Mutating a minibinder against ribosomal protein bL21

The target was large ribosomal subunit protein bL21 from Nitrospiria, possibly a single domain of it: MYAIIENGGHQHKVSPGDTIKVQKIEAENGKEVSLDRVILVADGEHISVGDPFIKNALVKAEMLGNEKAEKALIFKKKPRKGHKKLRGHRQNYTALKITDIVIGG

The starting binder was an 80-residue minibinder: GRRREEQLRELVRLIIEVLIEPFARQQAEEGRRRRLEELRRLIERIREELEEEYETIVRRRYTPREIVEEIQRIIERVAR

Modelled complex:
Amino acid sequence: MYAIIENGGHQHKVSPGDTIKVQKIEAENGKEVSLDRVILVADGEHISVGDPFIKNALVKAEMLGNEKAEKALIFKKKPRKGHKKLRGHRQNYTALKITDIVIGG
Amino acid sequence: GRRREEQLRELVRLIIEVLIEPFARQQAEEGRRRRLEELRRLIERIREELEEEYETIVRRRYTPREIVEEIQRIIERVAR
């Protein structure tokens, strides 16, 4: 069972048990988060497609943390030629563990 | 703009990935008479055709439903 979700202008193919990185979400670690921007769900042979989002679909996830973006700051202390386009590497990510894909209200 | 086109390209790639797997599984389950080599070649032809049509799909800026329908149409055409 798979879903395609949209978060922060990016799409993610997810299944229960996957870990994904998304744009920072303001929530406490260990708390359940519901992602409602679900474009597509493939449940075995049945495929549901949104218009553009499926109205009664949710992807449930658990907050794992936000700290993985900080290790990029260590490389900034060693400026080297060829790394001038570093402004995009300071990404604030939230790691989510996908727990369930729910269809139907 | 360019950012929206990149997002659409990513979406189209993900939809292709999601649609090919169930099709391949269904063919394996239905095609007990079909050899594994024939199935592998069929999937490869489908992937080749989808790569050729990829830019057209992206440029037409279909809705997600229209993207799924177009990809399924291509798959069915090649599998015939």

All structures and binding outcomes here were predicted by computer, not measured.

1. R25L/E29R changed two positions on the binder's helix 1, neither in steady contact with the target. With these mutations, the target was predicted to find the binder a tighter partner, and the variant became the parent. R29 formed a salt bridge with target E45, while L25 made no steady contact. Turning a like charge into an opposite one near E45 probably helped, although the mutations were never separated.

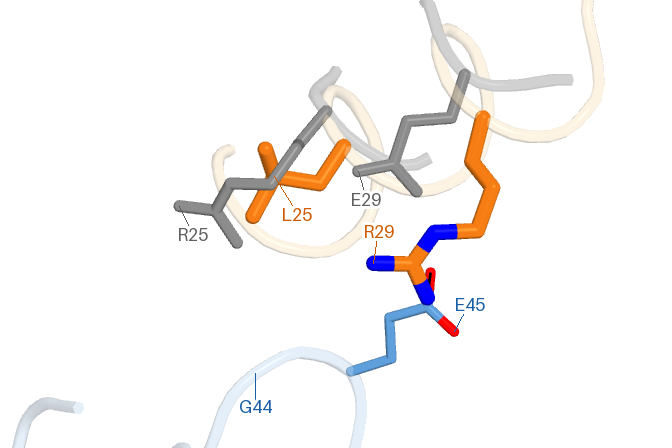
E29R and R25L beside target G44 and E45, with old side chains gray, new ones orange and target residues blue. Here and below, any dashes link polar atoms that lie close in one sampled model; only those that persist from model to model count as bonds in the text.

2. Q26R/E66R replaced a helix 1 glutamine lying against target E45 and a helix 3 glutamate with no steady partner. Given this pair, the binder was expected to bind about as before, so the parent stayed. R26 packed against E45 without forming a salt bridge, and R66 remained unengaged, so the added positive charge apparently bought nothing.

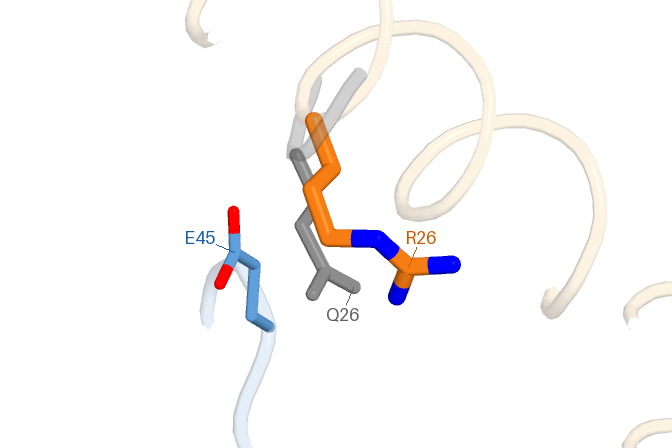
Q26R beside target E45.

3. L25Y/R65E altered the unengaged L25 and, on helix 3, an arginine hydrogen-bonded to the backbone of target V49. In the modelled complex, this variant bound less strongly than the parent. Y25 found no partner, E65 only grazed target V49 and G50, and binder E17 lost its salt bridge to target K13. Glutamate cannot donate a hydrogen bond as arginine does, which may explain the decline.

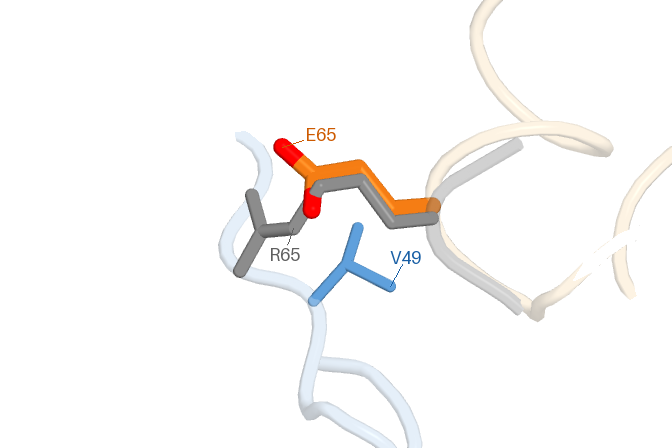
R65E beside target V49.

4. Q7V/L14F changed two helix 1 residues: Q7 lay against target G9 and hydrogen-bonded to its backbone, and L14 packed against target I4, Q11 and H12. Predicted affinity stood far below the parent's. The variant could not be placed reliably on the target. Valine cannot make that hydrogen bond and phenylalanine may have been too bulky, so either could have been responsible.

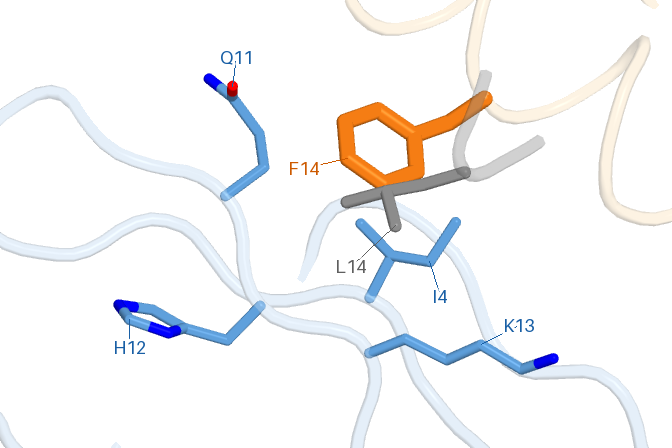
L14F beside target I4, Q11, H12 and K13.

5. L19F/Q26K replaced the helix 1 residues resting on target I47 and E45, respectively. The target was predicted to find this variant a looser partner. Both new side chains kept the same neighbours, so the contacts did not explain the loss.

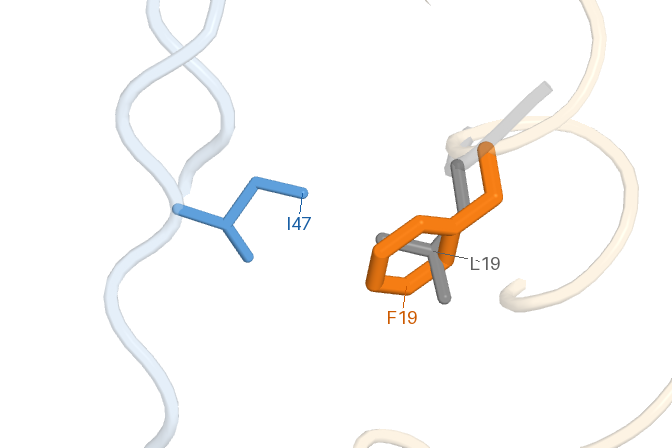
L19F beside target I47.

6. I15F/E21D enlarged a helix 1 isoleucine that brushed target I4 and L40, and shortened the glutamate that packed against and hydrogen-bonded to target Y2. So changed, the binder was expected to bind far worse. No dependable binding mode emerged. The ring may have crowded the interface, or aspartate may have fallen short of Y2.

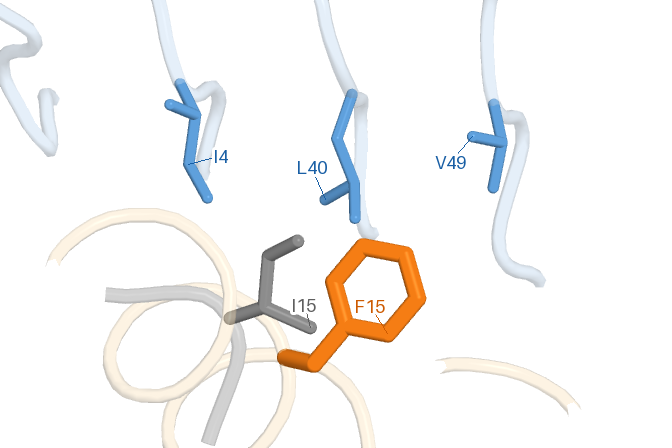
I15F beside target I4, L40 and V49, with the variant laid onto the parent's pose.

7. L25V/V68Y trimmed the unengaged L25 and enlarged a helix 3 valine that sat on target V49. Computed binding was about as strong as the parent's, and the parent was kept. V25 stayed out of contact, while Y68 reached target I47 as well as V49. Binder V18 traded target K13 for Y2, L14 left target H12, and the E17 salt bridge disappeared, so gains and losses may have cancelled.

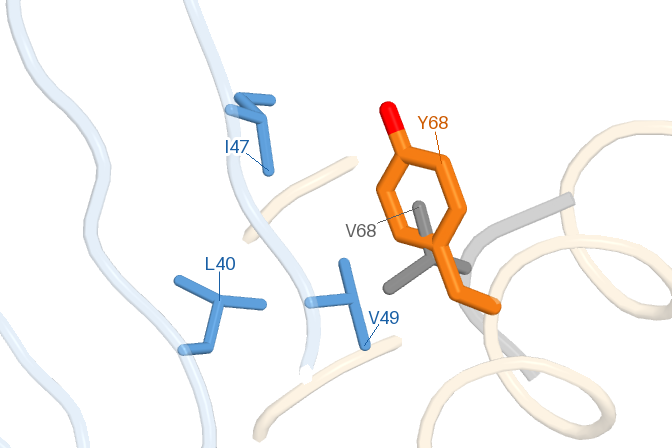
V68Y beside target L40, I47 and V49.

8. E10F/E21M put hydrophobic residues in place of two helix 1 glutamates, E10 skimming target H10 and Q11, and E21 bonded to target Y2. Modelled affinity fell far below that of the parent. The binder's position became uncertain. Both sites faced polar target groups, which plausibly suited a carboxylate better.

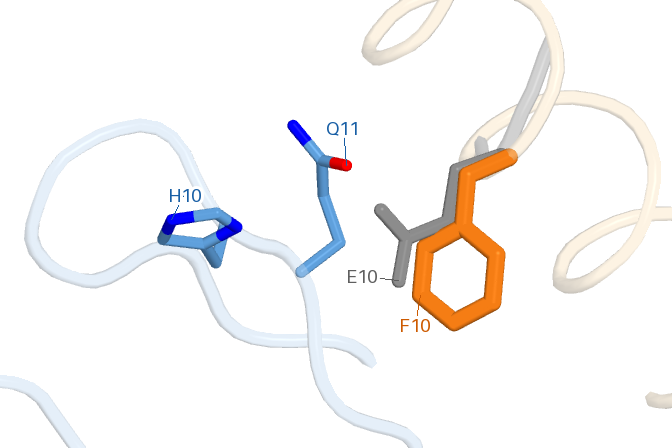
E10F beside target H10 and Q11.

9. P64N replaced a helix 3 proline nestled against target I39 and P52. The target was predicted to find it an essentially unchanged partner, and the parent stayed. N64 still touched I39 and hydrogen-bonded to the backbone of target G50 and P52, while binder Q26 lost contact with target E45. The new bonds may only have repaid the lost packing.

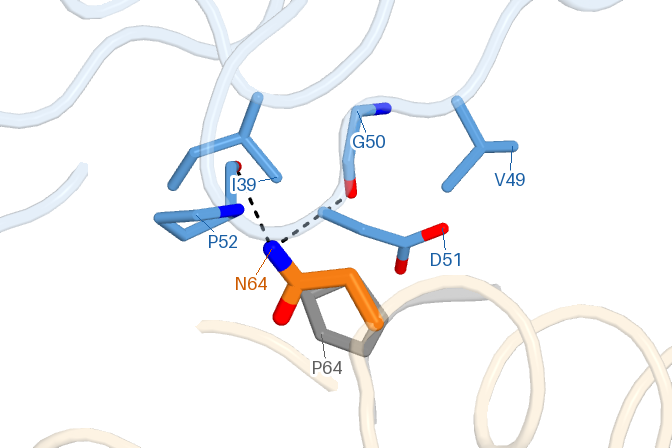
P64N beside target I39, V49, G50, D51 and P52.

10. L14Y/E21V changed the leucine set against target I4, Q11 and H12 and the glutamate engaging target Y2. With both mutations, the binder was expected to bind far worse. There was no trustworthy pose to inspect. The result echoed the earlier ring at 14 and the earlier replacements at 21, without distinguishing their effects.

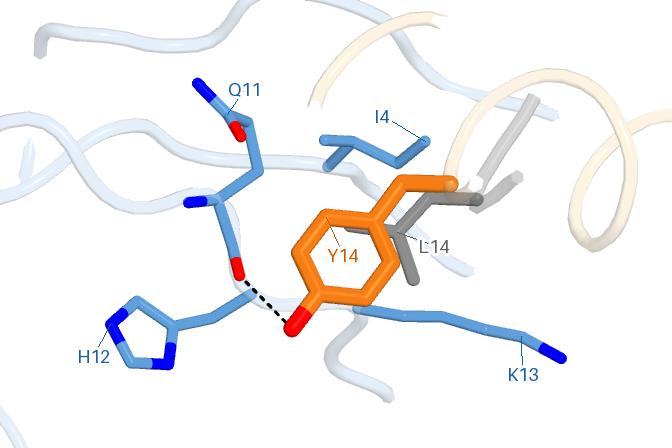
L14Y beside target I4, Q11, H12 and K13.

11. L14I altered that same leucine alone, moving its branch point nearer the backbone. This variant was computed to bind less strongly than the parent. I14 kept target I4 and Q11 but missed H12, and binder Q26 came away from target E45. Since the two side chains are isomers, the site seemed to select for leucine's shape as well as its hydrophobicity.

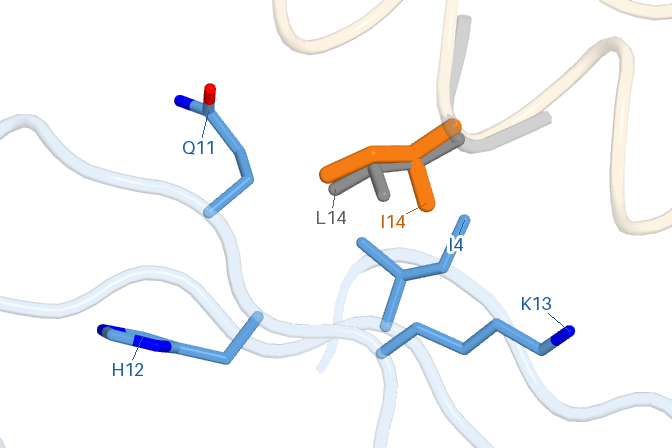
L14I beside target I4, Q11, H12 and K13.

12. L19I/E21K reshaped the leucine on target I47 and reversed the charge of the residue bonded to target Y2. Predicted affinity stood below the parent's. I19 still met I47, and K21 hydrogen-bonded to Y2 but no longer packed against it. That lost packing, or a positive charge near target K13, could have contributed, as could the altered shape at 19.

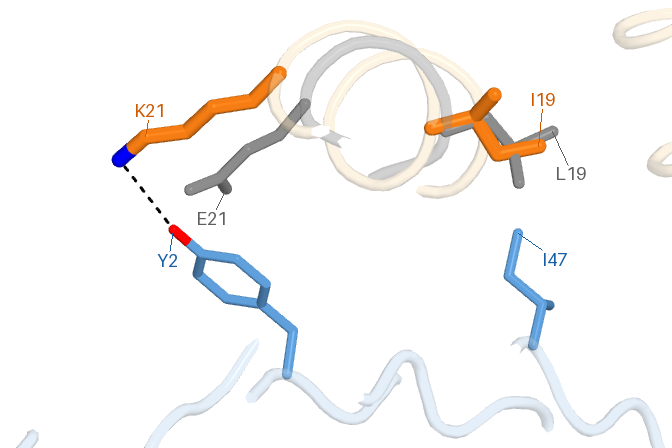
E21K and L19I beside target Y2 and I47.

13. Q7D/R29T replaced the glutamine bonded to the backbone of target G9 and the arginine paired with target E45. The target was predicted to find this a far looser partner. The complex could not be modelled with confidence. Aspartate lacks glutamine's hydrogen-bond donor and threonine cannot form a salt bridge, so helix 1 may have lost an anchor at each end.

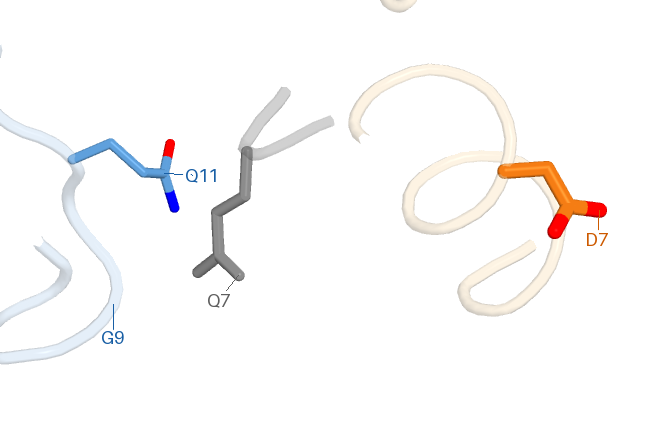
Q7D beside target G9 and Q11, with the variant laid onto the parent's pose.

14. I75A shrank a helix 3 residue that had no steady contact with the target. Given this mutation, the binder was expected to bind better, and it became the parent. A75 was also out of contact. Binder P22 now packed on target I47, while E21 lost its hydrogen bond to target Y2 and Q26 left target E45. The benefit was presumably indirect, perhaps through how the helices settled together.

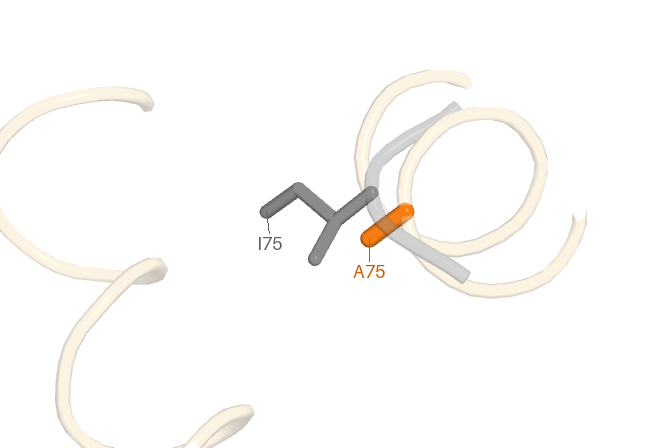
I75A, with no target residue near enough to draw.

15. I15F/E17Q enlarged the isoleucine now packed against target I4 and L40, and neutralised a helix 1 glutamate that only grazed target K13. Computed binding was far weaker than the parent's. F15 added target I39 to its neighbours, but Q17 had no steady partner, binder P22 left target I47, and R65 lost its bond to target V49. The ring may have wedged the surfaces apart, though the lost charge could also have mattered.

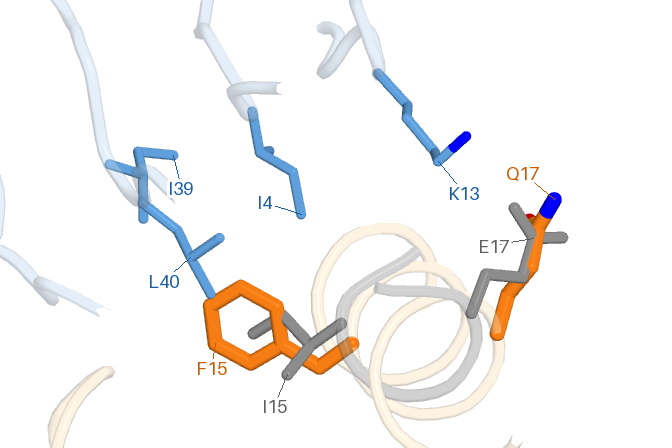
I15F and E17Q beside target I4, K13, I39 and L40.

16. P64N was made in the parent carrying A75, where the proline rested on target I39. Predicted affinity stood far below that parent's. N64 again bonded to the backbone of target G50 and P52, and binder E21 gained packing on target Y2 and a salt bridge to K13. However, packing was lost between binder Q7, I15 and P22 and target G9, I4 and I47, respectively. In this background the mutation seemed to unseat helix 1.

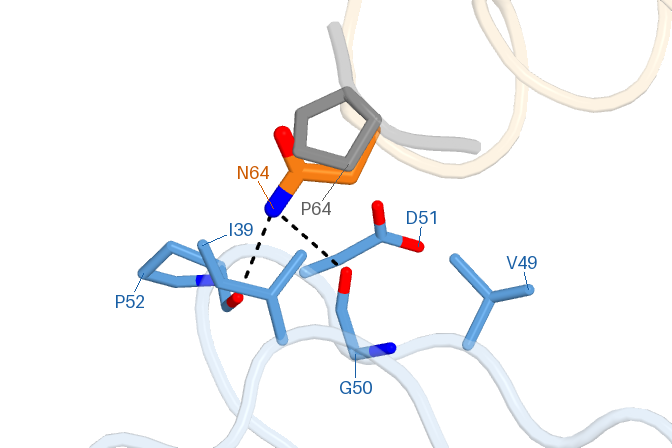
P64N beside target I39, V49, G50, D51 and P52.

17. Q7R/V18I changed the glutamine bonded to target G9 and a helix 1 valine packed among target I4, K13 and L40. The target was predicted to find the variant a far looser partner. The binder shifted, neither new residue held a steady contact, and R65 lost its bond to target V49. Either larger side chain might have displaced the helix.

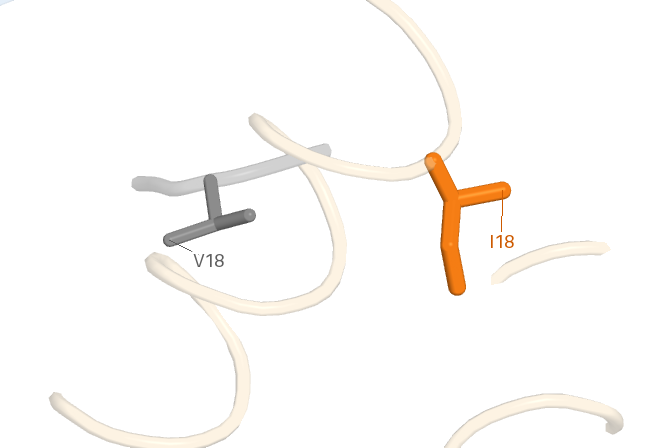
V18I, with the parent laid onto the variant's pose and no target residue near enough to draw.

18. P22V/R80Q replaced a helix 1 proline touching target G44 and I47, and the binder's unengaged terminal arginine. With this pair, the binder was expected to bind better, and the variant became the parent. V22 packed against target E45 and I47, while Q80 made no steady contact. Binder E21 regained its hydrogen bond and packing with target Y2 and formed a salt bridge to K13. Removing a mid-helix proline may have improved the backbone geometry, although P22V was not tested alone.

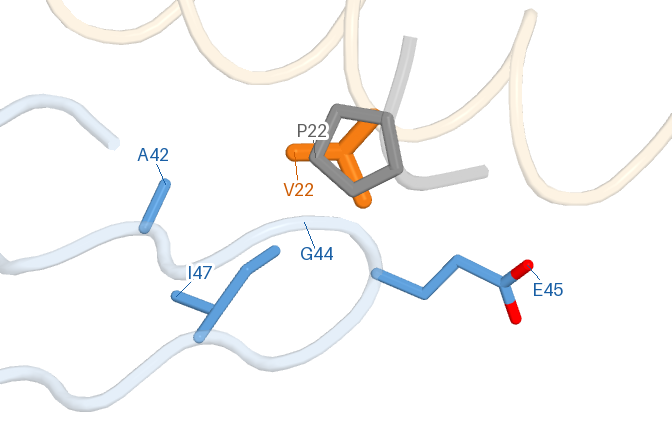
P22V beside target A42, G44, E45 and I47.

19. P64N was made in the parent carrying V22, whose P64 touched target I39 and P52. This variant was computed to bind about as strongly as the parent, which was kept. N64 exchanged that packing for backbone hydrogen bonds to target G50 and P52, and binder Q26 lost its bond to the backbone of target E45. Those asparagine bonds appeared in every background without a predicted gain, suggesting that they at best offset what was lost.

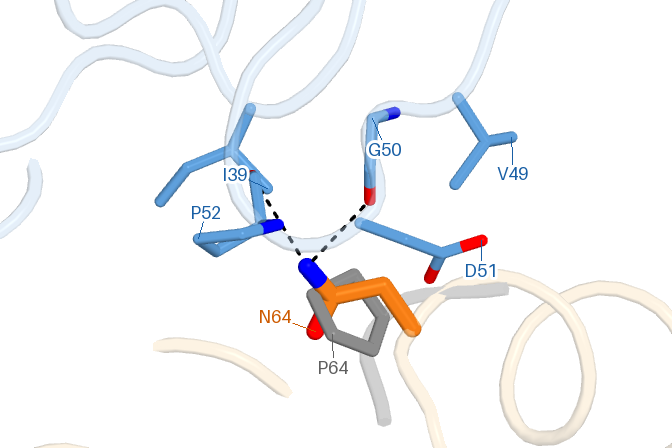
P64N beside target I39, V49, G50, D51 and P52.

The best design was variant 18, carrying R25L/E29R/I75A/P22V/R80Q and predicted to bind far better than the start, with a confidently modelled interface: GRRREEQLRELVRLIIEVLIEVFALQQAREGRRRRLEELRRLIERIREELEEEYETIVRRRYTPREIVEEIQRIAERVAQ

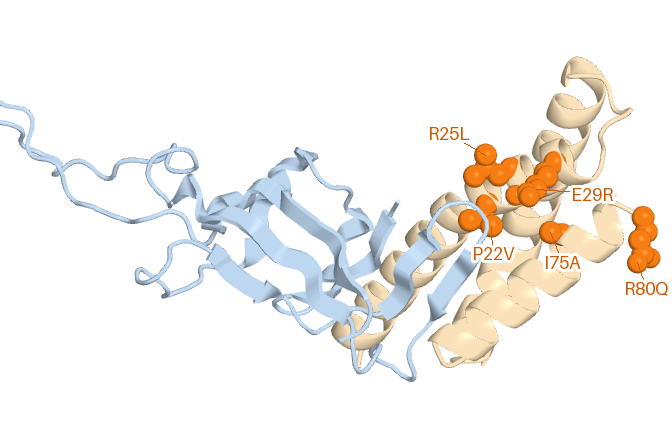
The final complex, with the target pale blue, the binder pale orange and the side chains that differ from the start as orange spheres.

For this target, the predictions favored a row of modest aliphatic side chains along binder helix 1: L11 on target Q11 and I39, L14 on I4, Q11 and H12, I15 on I4 and L40, V18 on I4 and K13, and L19 and V22 on I47. Binder L25 ended up against target G44. On helix 3, P64 covered target I39 and P52, and V68 covered V49.

Around this core they favored matched polar groups. Binder Q7, E10, Q26 and R65 hydrogen-bonded to the backbone of target G9, Q11, E45 and V49, respectively. Binder glutamates 17 and 21 paired with target K13, the latter also engaging Y2, and R29 paired with target E45. Away from the interface, they preferred alanine to isoleucine at 75.

The predictions disfavored aromatic rings at binder positions 14, 15 and 19, isoleucine at 14, and the replacements tried for Q7, E21 and R65. Of these, only L14I was tested alone, so the other warnings are less certain. Extra contacts from Y68 or N64 brought no predicted gain, and appeared to be no substitute for keeping helix 1 well seated.